Biochemist: The target is a polymerase nucleotidyl transferase domain-containing protein from the Patescibacteria group, and the binder is an 86-residue minibinder. What does the site look like? The sequences are these.
Target sequence: MDLQTIKQQALPVLKKHRVSRAAVFGSAVQGEMTAESDVDFLVELPNDVHGFDYIALKLDLEDELKKSLGRDVDVVEYKLIKPSLKSYILPTQMPIY
Starting binder sequence: GESRQERKFRYFIENAEEVAKRNGVKNAYEMMKILAEGLGLSEEELEELRKKLGFSESQDEEFYEVLLRMAAEKFGLEEELKKALQ

The predicted pose of the binder on its target:
């Protein structure tokens, strides 16, 4: 599965869940993806969702992305990236929007 | 499968630091309020439980641990809780 297909299939799911900024990172961007590889997403989630509503949003987004792409996904929020990992992750991201 | 509610509690148990950070949690009381809300307990019911179990306001960490264990038992997540505490 290539990056353009990932973008096309993920876009409607991301918009449905009010994601304001999104990118792909990790093996999918670096050409290291296999048929069994997870797809790693960076997202900006709504700031007004808290507590268990946040957990529900995160799980629903992951479930629908998995359904759309036919493989496991990992969703990481931009604001929760560990500072020590920003220098590895942010330069290698491929924006979806 | 696991129920939708069980999945949310599994996430809470396994990702407690992420949940705390995302919600700006500063102490055990704030984390306990999030857990109580997920269990459907009002603030009044939570305070009644504190009194029944004998916890003072200075024992919020201990009270939170008890509430967490009760939730884990309710949803059959004792093993997940043990792993998270390792």
């Amino acid at each position: 599965m290539d990056l353009q297909t990932i973008k096309q299939q993920a876009l409607p799911v991301l918009k449905k869940h009010r994601v304001s900024r999104a990118a792909v990172f990790g093996s999918a961007v670096q050409g290291e993806m296999t048929a069994e590889s997870d797809v790693d997403f960076l997202v900006e989630l709504p700031n007004d969702v808290h507590g268990f509503d946040y957990i529900a949003l995160k799980l629903d987004l992951e479930d629908e992305l998995k359904k759309s792409l036919g493989r496991d996904v990992d969703v990481v929020e931009y604001k929760l990236i560990k500072p020590s990992l920003k220098s590895y992750i942010l330069p290698t991201q491929m924006p979806i929007y | 499968g696991e129920s939708r509610q069980e999945r949310k509690f599994r996430y809470f148990i396994e990702n407690a630091e992420e949940v705390a950070k995302r919600n700006g949690v500063k102490n055990a009381y704030e984390m306990m309020k999030i857990l109580a809300e997920g269990l459907g307990l009002s603030e009044e019911e939570l305070e009644e439980l504190r009194k029944k179990l004998g916890f003072s306001e200075s024992q919020d960490e201990e009270f939170y641990e008890v509430l967490l264990r009760m939730a884990a038992e309710k949803f059959g997540l004792e093993e997940e809780l043990k792993k998270a505490l390792q």

Structural biologist: The site centers on a target helix with a greasy strip, F52, I55, A56 and L59, flanked by charged K58, D60 and D63. Beside it lie the loop V49, H50, G51 and a second patch, E77, K79, L80. The binder covers this mostly with its first helix: F9, Y11, F12 and V19 pack on the strip, R4 and R7 pair with D60 and D63, and R22 reaches E77. I34, on the second helix, adds packing on G51 and F52. All of this is modelled: the structures and the ranking of each variant come from computation, not from measurement.

Biochemist: The first variant makes two replacements, R to K at position 22 and L to A at position 35. What do the old residues do?

Structural biologist: Binder R22 forms a salt bridge with target E77, hydrogen-bonds to the backbone of P46 and V49, and packs on Y54 and K79. L35, on the second helix, only grazes F52. Predicted binding is greatly reduced, and the template stays as it is. The model no longer places the binder reliably, so there are no new contacts to read. Lysine keeps the positive charge but has fewer hydrogen-bonding groups, which may matter here, though L35A could contribute.

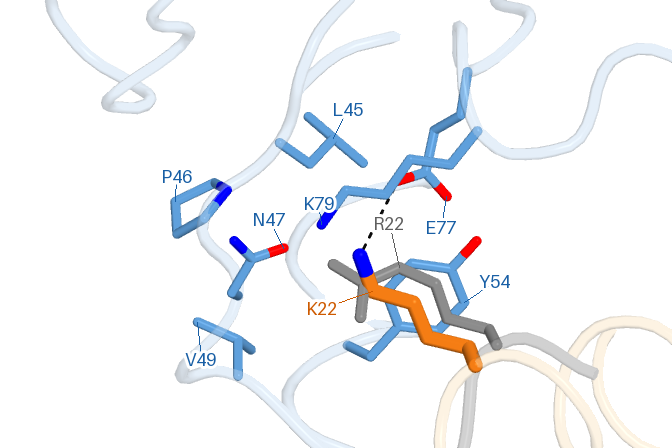
Close-up of R22K, with the old side chain in gray, the new one in orange and target residues L45, P46, N47, V49, Y54, E77 and K79 in blue. These views use one predicted model apiece and draw its polar contacts as dashes; the discussion ignores those that don't recur across predictions.

Biochemist: Next, F to V at position 9, on the first helix, with E to M at position 65, on the fourth. F9 packs on target F52, while E65 has no lasting contact. How does the pair fare?

Structural biologist: Predicted binding is reduced, so neither replacement is kept. V9 makes only slight contact with F52, and M65 still touches nothing steadily. The smaller, non-aromatic side chain probably covers F52 less well, but the pair doesn't separate the two effects.

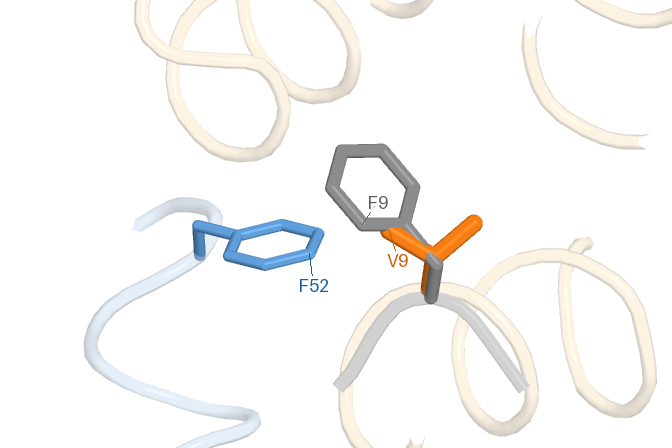
Close-up of F9V, with target residue F52 drawn.

Biochemist: Now a single replacement, Y to D at position 11. Y11 packs on I55, K58 and L59 and hydrogen-bonds to K58. Would an acid facing K58 do as well?

Structural biologist: Predicted binding falls sharply, and the template keeps Y11. No dependable pose emerges. Aspartate could in principle attract K58, but it is small and charged, and likely a poor substitute for an aromatic ring against I55 and L59.

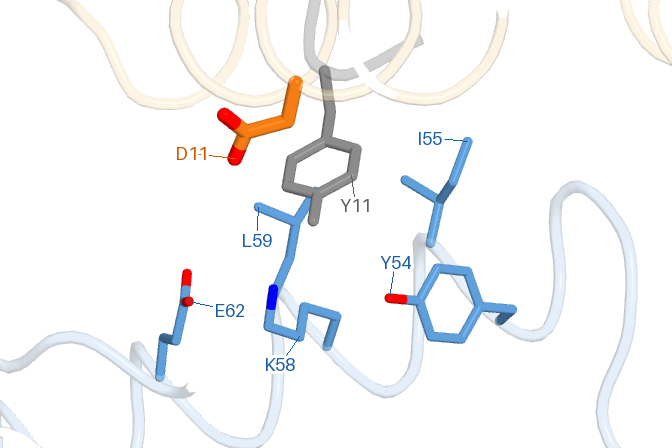
Close-up of Y11D laid onto the template's pose, with target residues Y54, I55, K58, L59 and E62 drawn.

Biochemist: The next variant has K to F at position 8 and E to P at position 18. K8 packs on F52, I55 and A56; E18 hydrogen-bonds to Y54 and forms a salt bridge with K58.

Structural biologist: The result is a large drop in predicted binding, and the template is unchanged. The binder's placement is again unreliable. Proline tends to disrupt a helix, and this one also removes the acid that pairs with K58, so E18P is a plausible cause. The effect of K8F can't be read separately.

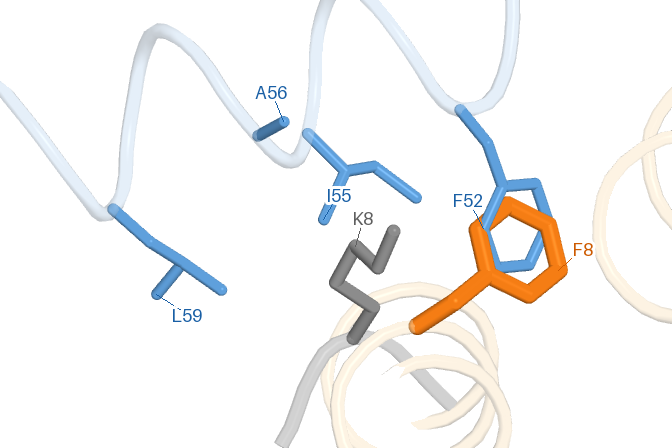
Close-up of K8F laid onto the template's pose, with target residues F52, I55, A56 and L59 drawn.

Biochemist: What about F to I at position 9 together with N to R at position 23? F9 packs on F52, and N23 hydrogen-bonds to the backbone of G51 in the target loop.

Structural biologist: Predicted binding is much reduced, and both replacements are dropped. The model can't settle on a pose. Isoleucine lacks the aromatic ring, and arginine is far bulkier than asparagine; either could be responsible.

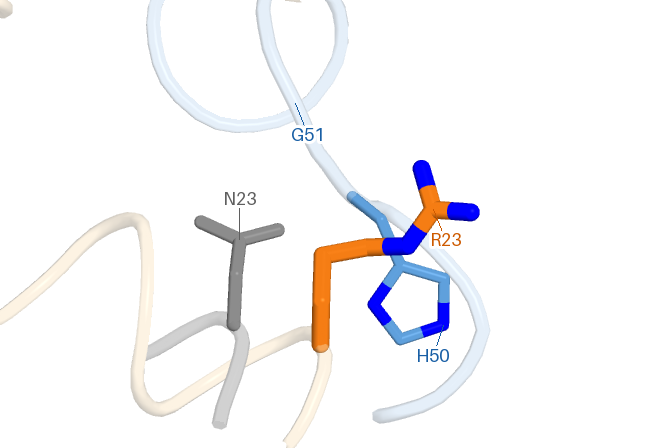
Close-up of N23R, with target residues H50 and G51 drawn.

Biochemist: Position 8 again, this time K to E, with E to D at position 43 on the third helix. K8 lies over F52, I55 and A56, and E43 has no steady contact.

Structural biologist: Predicted binding is improved, and the template now carries E8 and D43. E8 still packs on F52 and I55 but loses A56, so the contacts alone don't explain the gain. Removing a positive charge from the neighborhood of target K58 may help. D43 touches nothing steadily, yet its share is untested.

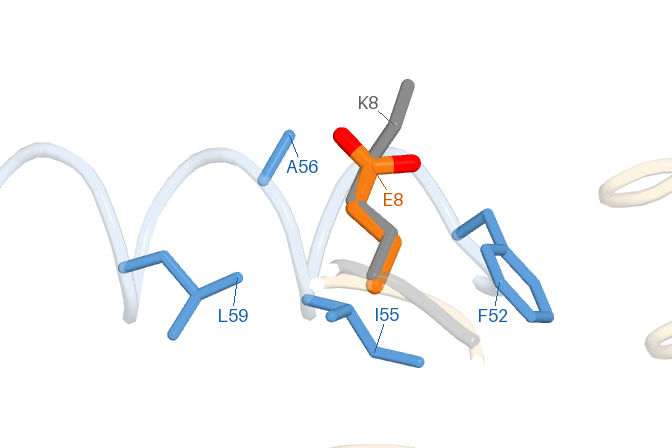
Close-up of K8E, with target residues F52, I55, A56 and L59 drawn.

Biochemist: On that template, K to L at position 21. K21 packs on L80, in the second patch.

Structural biologist: Predicted binding is improved again, and L21 joins the template. The contact is the same, with L21 packing on L80. This is a lone replacement, so the gain belongs to it. A nonpolar side chain probably suits L80 better than a charged one, especially with K79 next door.

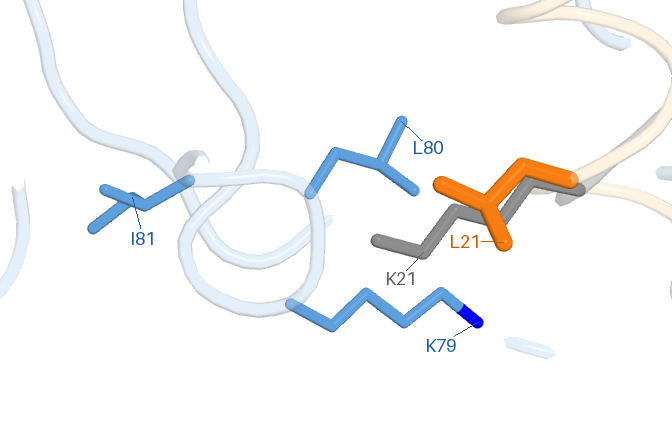
Close-up of K21L, with target residues K79, L80 and I81 drawn.

Biochemist: Then F to W at position 9 and N to Y at position 23. F9 still sits on F52, and N23 still bonds to the backbone of G51.

Structural biologist: Predicted binding is reduced, and the template stands. The binder also shifts to a different pose. W9 keeps the F52 contact, while Y23 packs on I55 and K58 and the bond to G51 is gone. Tyrosine's bulk may not fit where asparagine sat, but the two replacements aren't separated.

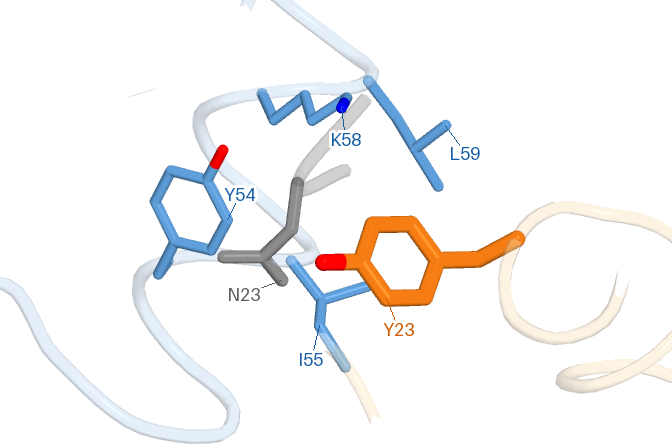
Close-up of N23Y, with the old binder laid onto the new pose and target residues Y54, I55, K58 and L59 drawn.

Biochemist: Next, E to W at position 8 and I to L at position 34. E8 packs on F52 and I55, I34 on G51 and F52.

Structural biologist: Here predicted binding is greatly reduced, and neither replacement is carried forward. The pose is no longer trustworthy. I34L is a mild swap between nonpolar residues, so the bulky tryptophan is the likelier problem, though that is unproven.

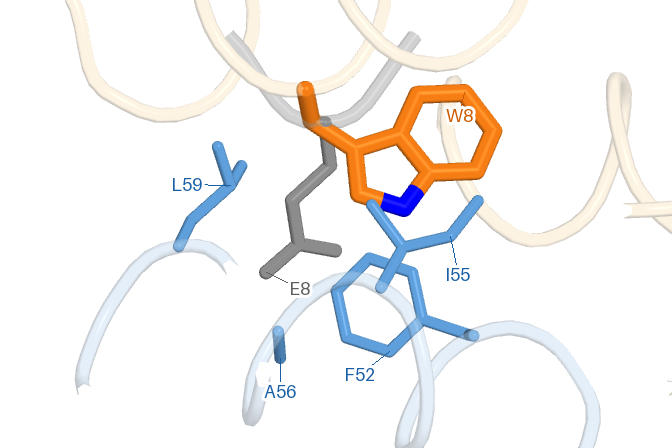
Close-up of E8W, with target residues F52, I55, A56 and L59 drawn.

Biochemist: R to N at position 4 and Y to T at position 11 come next. In the current template R4 pairs with D60 and bonds to the backbone of A56, while Y11 packs on I55, K58 and L59 and bonds to K58.

Structural biologist: Predicted binding drops by a large margin, and the template keeps R4 and Y11. No firm pose remains. Asparagine has no charge to pair with D60, and threonine has no ring to cover I55 and L59. Both losses plausibly count.

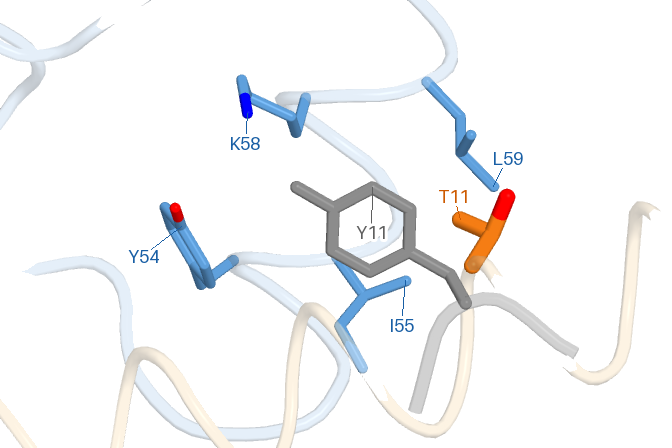
Close-up of Y11T laid onto the template's pose, with target residues Y54, I55, K58 and L59 drawn.

Biochemist: A single replacement on the second helix: G to R at position 38. G38 makes only marginal contact with F52.

Structural biologist: Predicted binding is essentially unchanged, and the template stays without it. R38 now packs on F52, but F9 loses its own contact there. One contact seems to replace the other, which would fit the flat result.

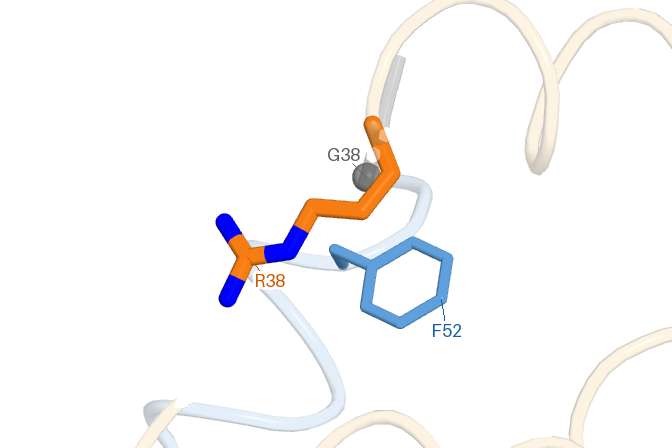
Close-up of G38R, with target residue F52 drawn.

Biochemist: Now isoleucine twice: E to I at position 8 and F to I at position 12. Both old residues pack on F52 and I55.

Structural biologist: Predicted binding is far lower, and both replacements are rejected. The model finds no convincing pose. Losing the F12 ring over F52 and I55 may be costly, but this pair can't show which position is to blame.

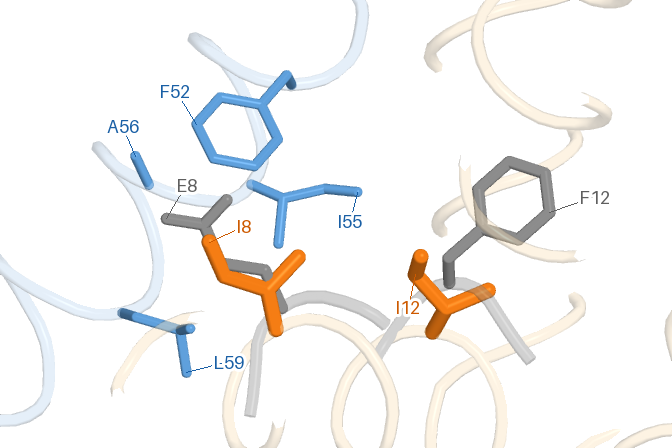
Close-up of E8I and F12I, with target residues F52, I55, A56 and L59 drawn.

Biochemist: What does E to V at position 8 do by itself, with E8 still packing on F52 and I55?

Structural biologist: Predicted binding is about unchanged, so the template keeps E8. V8 packs on F52, I55 and A56, and L35 now reaches F52, but R4 loses its bond to the backbone of A56. A negative charge is therefore not essential at position 8. What E and V share is the absence of lysine's positive charge.

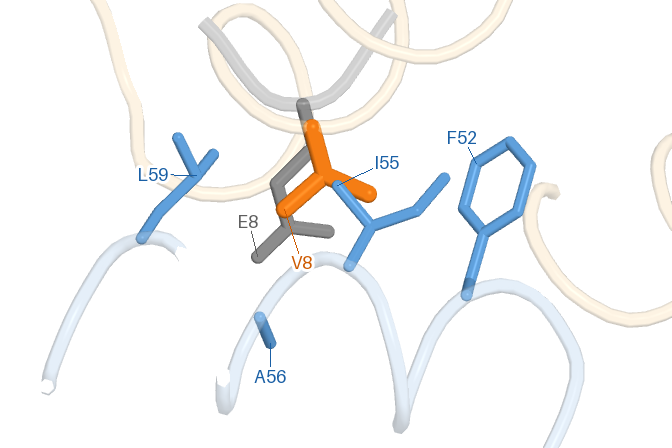
Close-up of E8V, with target residues F52, I55, A56 and L59 drawn.

Biochemist: Next, R to M at position 4 and E to R at position 18. R4 holds D60 and the A56 backbone; E18 holds Y54 and K58.

Structural biologist: Predicted binding is heavily reduced, and the template is retained. The binder moves to a different pose, where M4 has no steady contact and R18 pairs with D63. Methionine can't pair with D60, and an arginine at 18 would repel K58 in the old pose, which may explain the shift.

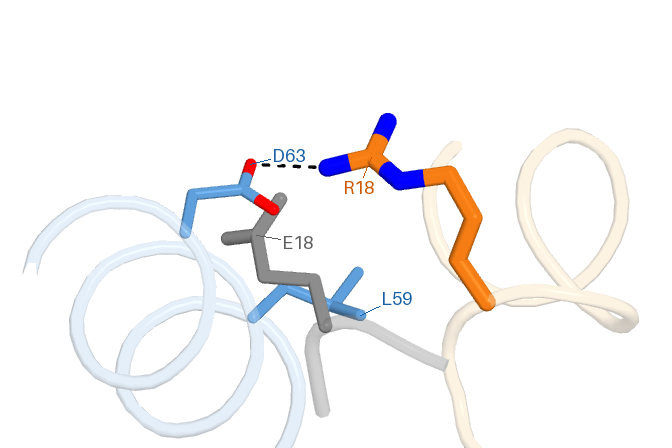
Close-up of E18R, with the old binder laid onto the new pose and target residues L59 and D63 drawn.

Biochemist: F to V at position 9 returns, now alone and on the newer template. F9 packs on F52.

Structural biologist: This time predicted binding is unchanged, and F9 stays in the template. V9 hardly reaches F52, but other contacts appear: E8 packs on L59, N23 packs on G51, and E37 bonds to the backbone of F52. These may offset the lost ring.

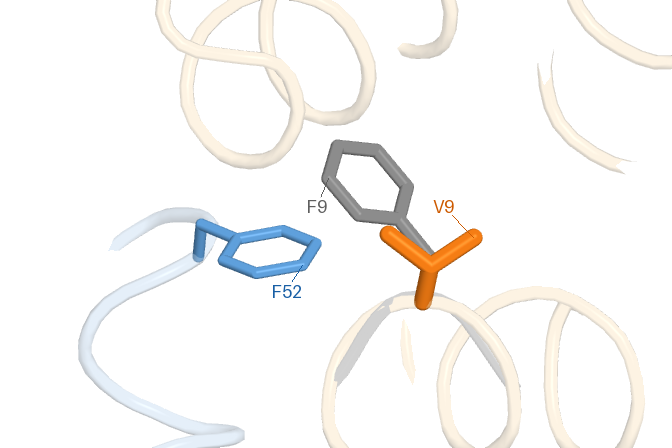
Close-up of F9V, with target residue F52 drawn.

Biochemist: Position 22 again, R to Y, with G to W at position 38. R22 has its salt bridge with E77, its bonds to the P46 and V49 backbone, and packing on Y54, K79 and L80. G38 just brushes F52.

Structural biologist: Predicted binding is greatly reduced, and the template holds. Y22 packs on V49, H50, Y54, E77 and L80, but the salt bridge and backbone bonds are gone. W38 packs on F52 while F9 loses it, and Y11 loses its bond to K58. More packing evidently doesn't make up for the lost polar contacts, though the blame is shared between two bulky replacements.

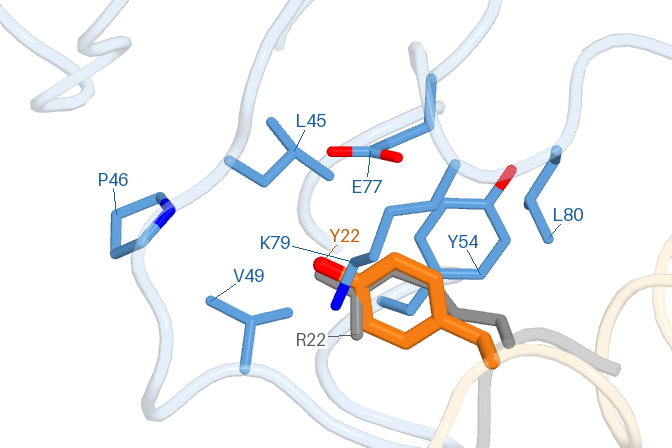
Close-up of R22Y, with target residues L45, P46, V49, Y54, E77, K79 and L80 drawn.

Biochemist: And R to H at position 22, with V to A at position 25? R22 has the same contacts as before, and V25, in the loop after the first helix, has none that last.

Structural biologist: Predicted binding is improved, and both replacements enter the template. H22 hydrogen-bonds to E77 and to the backbone of V49, packs on Y54, E77 and K79, and its own backbone bonds to K79. R4 also gains packing on L59. Histidine keeps polar contacts with less positive charge near K79, a possible reason for the gain. A25 touches nothing steadily, but its part isn't isolated.

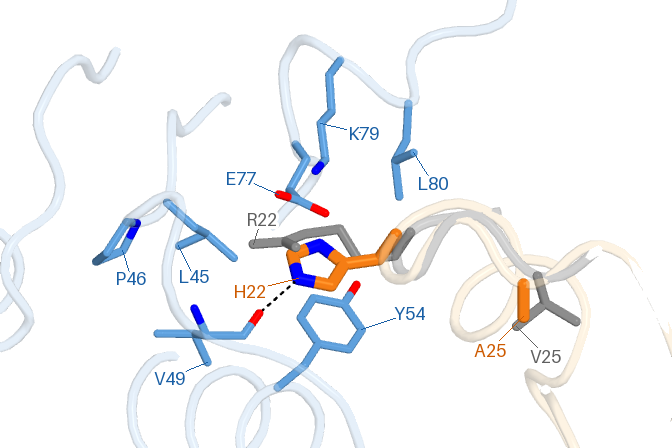
Close-up of R22H and V25A, with target residues L45, P46, V49, Y54, E77, K79 and L80 drawn.

Biochemist: Which design is best overall?

Structural biologist: This last one, carrying K8E, K21L, R22H, V25A and E43D. Its predicted binding is much improved over the start, and its modelled interface is confident. Whether it binds in reality is unknown.
Final binder sequence: GESRQEREFRYFIENAEEVALHNGAKNAYEMMKILAEGLGLSDEELEELRKKLGFSESQDEEFYEVLLRMAAEKFGLEEELKKALQ

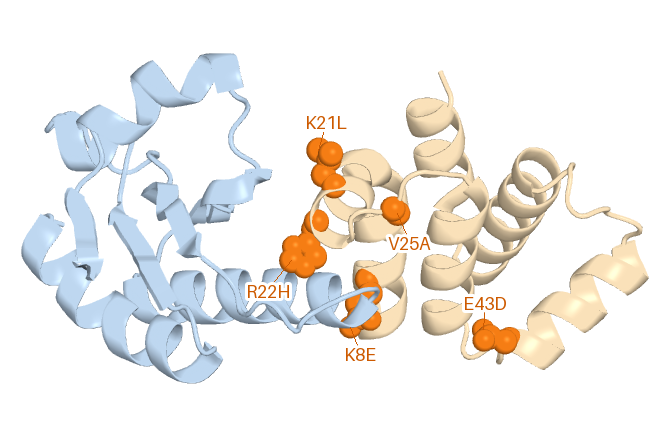
The whole final complex, with the target in pale blue, the binder in pale orange and the side chains that differ from the start as orange spheres.

Biochemist: So what does this target want from a binder?

Structural biologist: The predictions favor a first helix that lays nonpolar and aromatic side chains along F52, I55 and L59. Y11 has the clearest support, since aspartate alone there is very damaging. F12 probably matters too, but it was only replaced alongside E8. F9 is more forgiving: valine is tolerated in the later template.

Biochemist: And the charged and polar positions?

Structural biologist: Arginine at 4 suits D60, and glutamate at 18 suits K58 and Y54; variants losing either do badly, always with a second replacement present. R7 faces D63 and is untested. At position 8, glutamate and valine rank alike, and lysine appears less favorable. N23 suits the G51 backbone, with larger residues doing worse, again only in pairs.

Biochemist: What about the second patch, and what should be avoided?

Structural biologist: Leucine at 21 against L80 is a clean gain. At 22, histidine looks best, keeping polar contacts with E77 and V49, though V25A came with it. The predictions argue against an acid in place of Y11. With less certainty, they also argue against proline or arginine at 18, and against bulky aromatics at 8, 22, 23 or 38.